Substitutions in an antibody Fv against a Clostridiaceae core-binding domain

This site on the core-binding (CB) domain-containing protein from Clostridiaceae mixes aliphatic side chains with acids and bases across a short loop and its flanking helices. A binder has to cover the nonpolar surface while compensating the polar groups for the water they lose.

Target: MTKSNFKAYLKKQGQSIGKYYPKGKALGLNAINDIIMWANRVERLFDLNLDVIAQGSKETQELLKKINHSNLVSDKQKRNYSGAVRAYFEFINGHVLPSEQ

Starting Fv: VH: QVELVQSGAEVKKPGESLKISCKGSGYDFDKGNIGWVRQAPGKGLEWMGIIYTQFDISRYSPSFQGQVTISADKSISTAYLQWSSLKASDTAMYYCARIRFKTTDNGREYWGQGTLVTVSS VL: DIALTQPASVSGSPGQSITISCTGTSSDIGDNNYVSWYQQHPGKAPKLMIYEVSKRPSGVSNRFSGSKSGNTASLTISGLQAEDEADYYCSSYDNRLNLAVFGGGTKLTVL

Numbering is sequential along each chain; antibody residues are marked VH or VL, and unmarked residues are the target's. All structures and binding changes here are computed predictions, with nothing measured at the bench.

Initially, CDR-H2 lies against L48, V52 and the helical surface from E59 to K66, while CDR-H3 meets E43, R44 and D47. Each candidate is built on the incumbent, the best design so far, and compared with it.

1. N to D at VH position 33, with Q to I at VH position 54, is computed to be unfavorable. VH N33 hydrogen-bonds to the D47 backbone, and VH Q54 grazes F46 and K66. The candidate cannot be placed reliably. A carboxylate beside D47 may be repelled, though either substitution could be responsible.

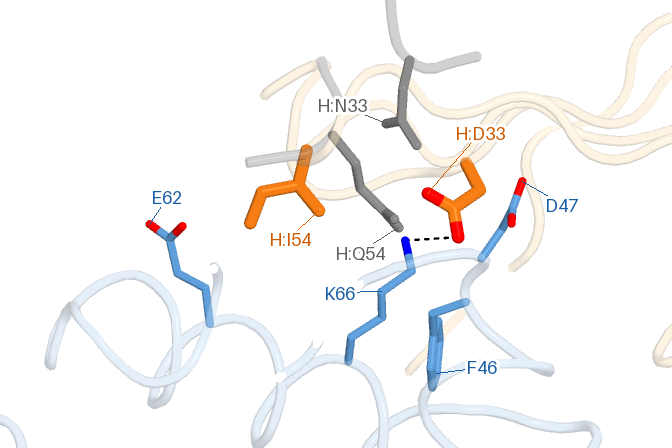
VH N33 to D and VH Q54 to I near F46, D47 and K66, with old side chains gray, new ones orange and target residues blue. These views use one predicted model apiece and draw its polar contacts as dashes; only those that persist from model to model count as bonds in the text.

2. N to I at VL position 95 reduces predicted binding. The asparagine only brushes M1, T2, N49 and D51, yet its replacement leaves the docking uncertain. This largely polar patch may suit an amide better than a hydrocarbon.

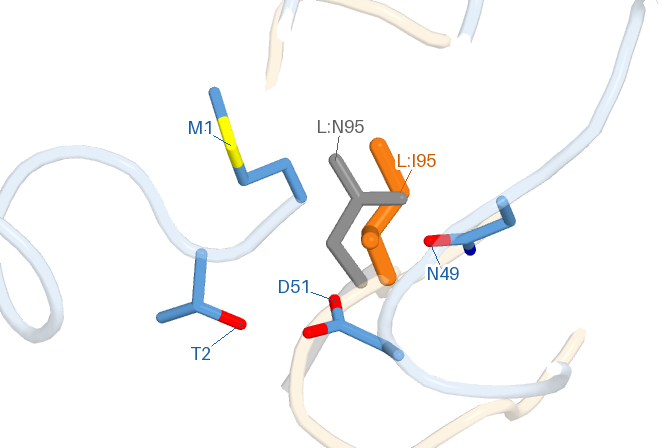
VL N95 to I, overlaid on the incumbent's pose near M1, T2, N49 and D51.

3. F to Y at VH position 55, with I to R at VH position 99, comes out behind in the prediction. VH F55 nestles among L48, I53, E62, L63 and K66, while VH I99 skims D47. No dependable complex emerges. Burying a hydroxyl could be costly, as could accommodating a long, charged arginine.

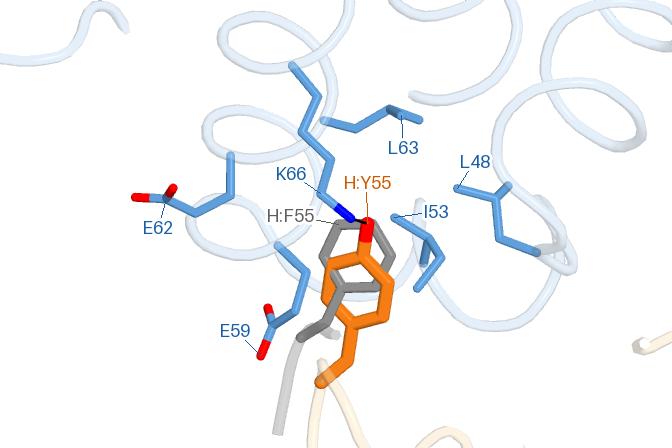
VH F55 to Y among L48, I53, E62, L63 and K66.

4. K to Q at VH position 102, with N to I at VL position 95, gives a poorer predicted binder. VH K102 lies against E43 and R44 and forms a salt bridge with E43, which glutamine cannot do. The new geometry is uncertain, and because the VL substitution is unfavorable alone, the lysine's share is unclear.

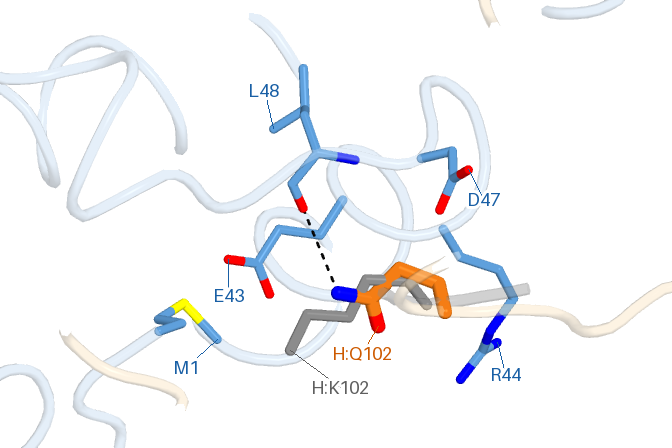
VH K102 to Q near E43, R44 and D47.

5. R to K at VH position 100, with F to I at VH position 101, greatly improves predicted binding and becomes the incumbent. VH K100 rests against D47, which the arginine hardly reached, and VH I101 keeps the backbone hydrogen bond to that residue. Nearby, VH K102 gains contact with N49, and the VH T103 backbone bonds to D47. CDR-H3 seems to settle more closely onto the target loop, though neither substitution is tested alone.

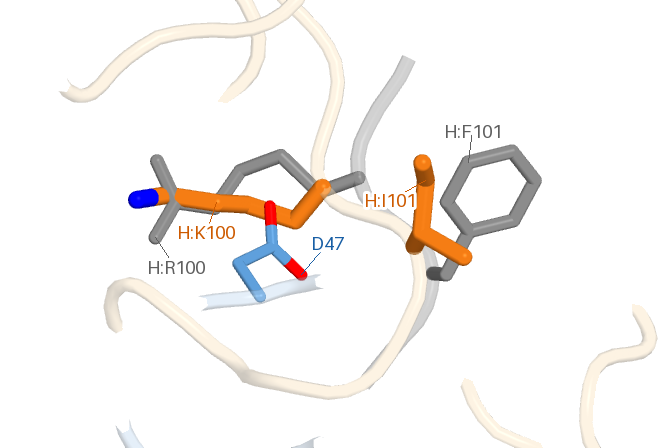
VH R100 to K and VH F101 to I beside D47.

6. T to N at VH position 103 is computed to be favorable and is carried forward. Asparagine retains the packing against R44 and D47 and the backbone hydrogen bond to D47, but loses threonine's side-chain bond to it. These contacts do not explain the gain.

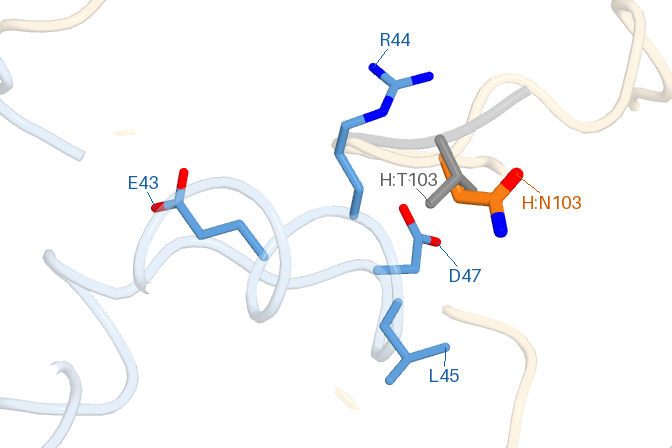
VH T103 to N near R44 and D47.

7. Y to S at VH position 52, with I to N at VH position 101, sharply reduces predicted binding. The VH Y52 ring covers L48, V52 and I53, and VH I101 bonds to D47 through its backbone. The candidate finds no convincing orientation. Serine is probably too small to cover that nonpolar patch, and the asparagine may add to the loss.

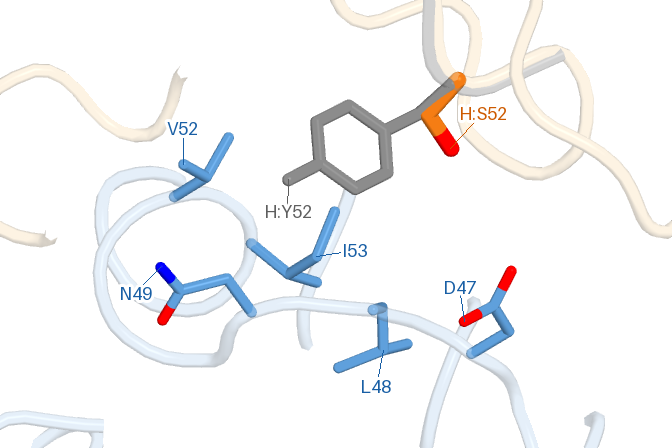
VH Y52 to S, overlaid on the incumbent's pose near L48, V52 and I53.

8. D to W at VH position 30, with N to T at VL position 98, makes a poorer predicted binder. The salt bridge from VH D30 to K66 disappears, and tryptophan finds no lasting partner. VL T98 touches D51, whereas the asparagine touched V52. VH Y52 also loses I53, VH Q54 its hydrogen bond to the F46 backbone, and VH K102 its contact with N49, suggesting a broader shift.

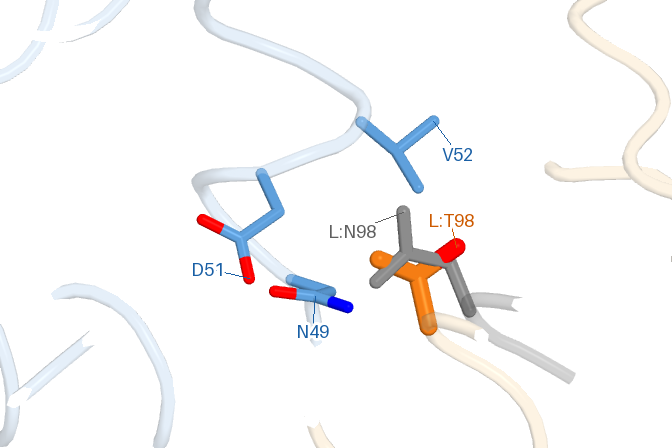
VL N98 to T near N49, D51 and V52.

9. Y to H at VH position 52, with D to E at VL position 28, falls far behind in the prediction. Histidine keeps L48 and hydrogen-bonds to the F46 and D47 backbones, but gives up V52 and I53. VH Q54 loses its bond to F46, and VH I57 leaves E59. Neither acid at VL position 28 steadily engages the target, so lost nonpolar coverage is the likelier cause.

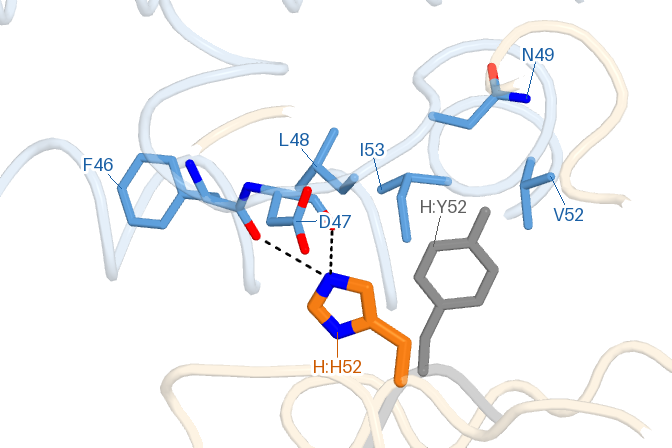
VH Y52 to H near F46, D47, L48, V52 and I53.

10. Q to R at VH position 54, with K to Q at VH position 102, is computed to be strongly unfavorable. VH R54 leans on F46 and K66 without glutamine's hydrogen bond, bringing like charges together. VH Q102 bonds to the L48 backbone but loses N49 and offers E43 no countercharge. VH I101 gains packing against D47 and L48, while VH N103 lets go of D47. Poorer charge matching at either site could explain the result.

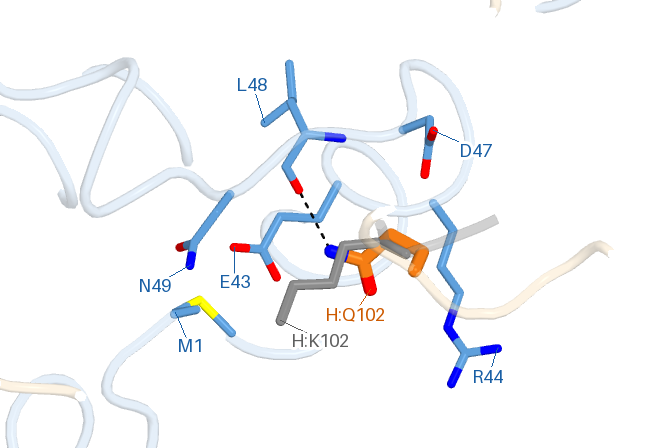
VH K102 to Q near E43, R44, D47, L48 and N49.

11. With I to L at VH position 101 and Y to T at VL position 34, predicted binding is reduced. Leucine preserves the backbone bond to D47, but the light touch of VL Y34 on R44 goes, as does a hydrogen bond from VH N33 to D47. Altered branching or the missing ring may change how the loops sit.

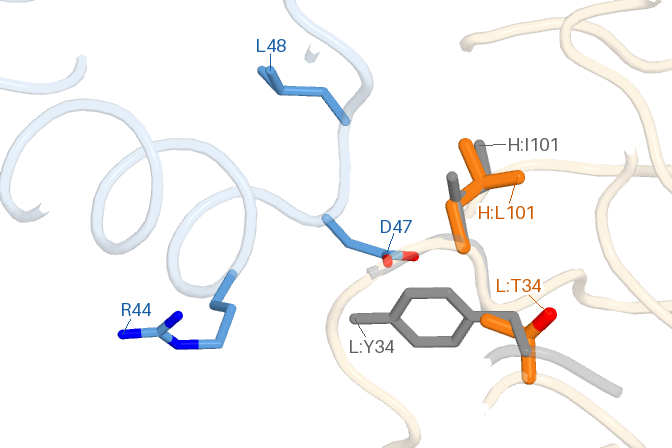
VH I101 to L and VL Y34 to T near R44, D47 and L48.

12. K to E at VH position 102 yields a much poorer predicted binder. Lysine contacts E43, R44 and N49 while its backbone bonds to D47; with glutamate, no trustworthy arrangement appears. This substitution isolates the position, and repulsion from E43 and D47 is the natural inference.

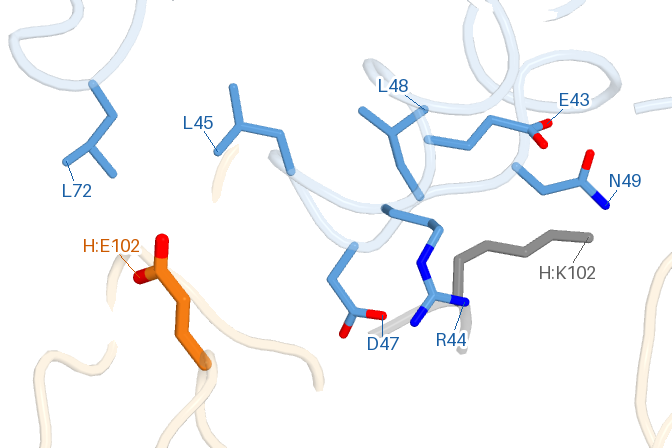
VH K102 to E, overlaid on the incumbent's pose near E43, R44, D47 and N49.

13. R to N at VH position 59, with N to W at VH position 103, comes out behind in the prediction. VH N59 still meets V52. Tryptophan keeps R44 but loses D47, and neighboring VH K102 loses both R44 and its backbone bond to D47. The bulky indole may be displacing CDR-H3.

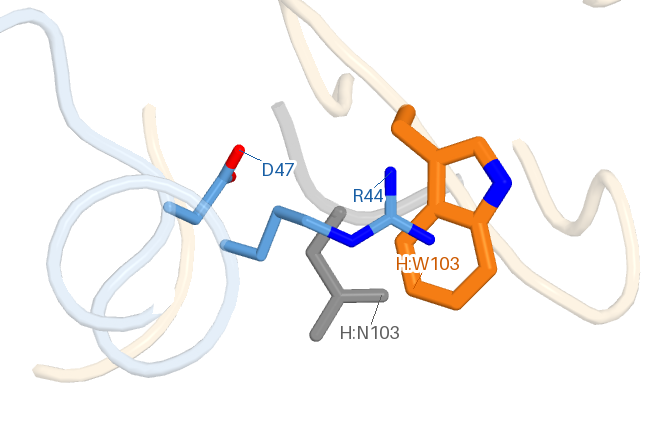
VH N103 to W beside R44 and D47.

14. F to R at VH position 55, with I to T at VH position 101, is computed to be highly unfavorable. The phenyl ring occupies the patch around L48, I53 and L63, where a guanidinium would probably be expensive to bury. Threonine could in principle keep isoleucine's backbone bond to D47, but the modelled complex is too uncertain to tell.

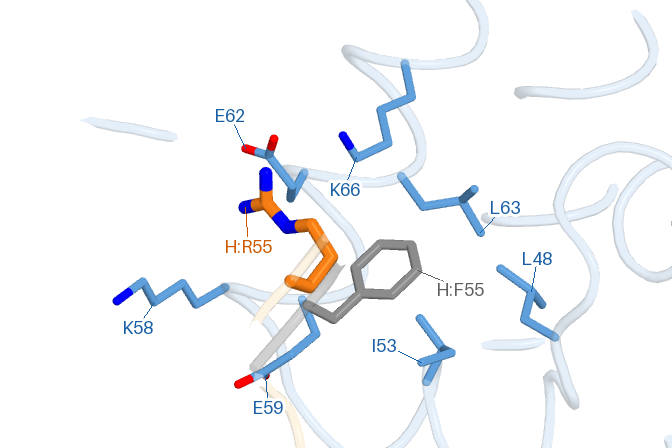
VH F55 to R, overlaid on the incumbent's pose near L48, I53, L63 and K66.

15. I to L at VH position 57, with K to R at VH position 100, comes out ahead in the prediction and becomes the incumbent. Leucine trades packing against E59 for glancing contacts with V52, I53 and E59. The restored arginine now forms a salt bridge with D47, and VH I101 also closes against that aspartate. The bridge plausibly helps, although its effect is not isolated. Its absence in the starting Fv suggests that it depends on the surrounding loop.

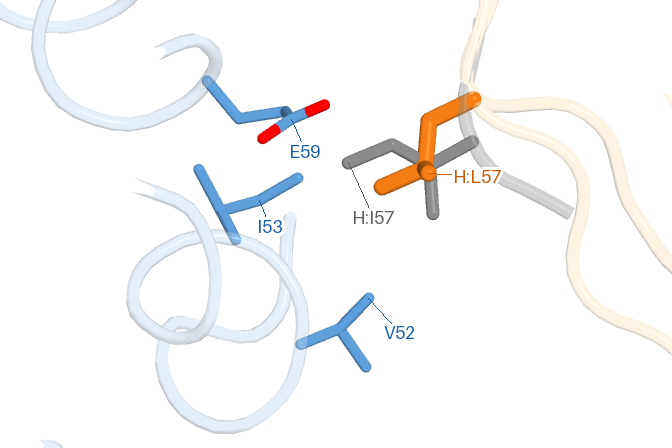
VH I57 to L near V52, I53 and E59.

Candidate 15 is the best of the series and a far better predicted binder than the starting Fv, with moderate confidence in its modelled interface. It differs from the start at VH L57, VH I101 and VH N103.

Final Fv: VH: QVELVQSGAEVKKPGESLKISCKGSGYDFDKGNIGWVRQAPGKGLEWMGIIYTQFDLSRYSPSFQGQVTISADKSISTAYLQWSSLKASDTAMYYCARIRIKNTDNGREYWGQGTLVTVSS VL: DIALTQPASVSGSPGQSITISCTGTSSDIGDNNYVSWYQQHPGKAPKLMIYEVSKRPSGVSNRFSGSKSGNTASLTISGLQAEDEADYYCSSYDNRLNLAVFGGGTKLTVL

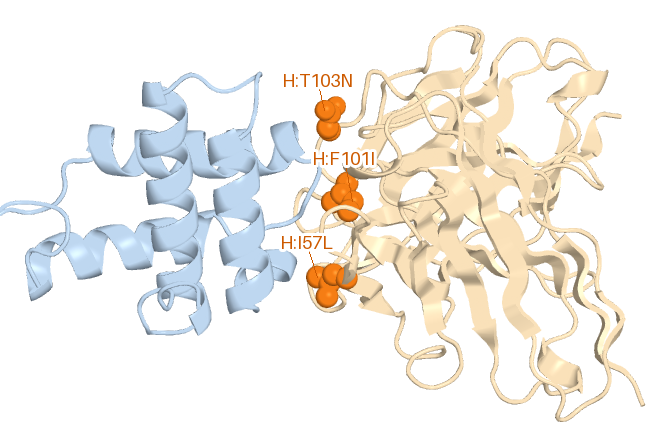
The final complex, with the target pale blue, the binder pale orange and side chains that differ from the start as orange spheres.

The predictions favor a binder that surrounds D47, using backbone hydrogen bonds from VH positions 101 to 103, an amide at VH position 33 and a base at VH position 100. In that loop they prefer isoleucine at VH position 101, lysine facing E43 at VH position 102 and a compact asparagine at VH position 103. They also favor aromatic cover, with VH Y52 and VH F55 spanning L48, V52, I53 and L63. Around the edge, VH D30 pairs with K66, VH Q54 bonds to the F46 backbone and VL Y93 bonds to N49.

They argue against acids near E43 and D47, smaller or more polar replacements for the two aromatics, bulk at VH position 103 and isoleucine at VL position 95. Many of these preferences rest on paired substitutions and remain tentative.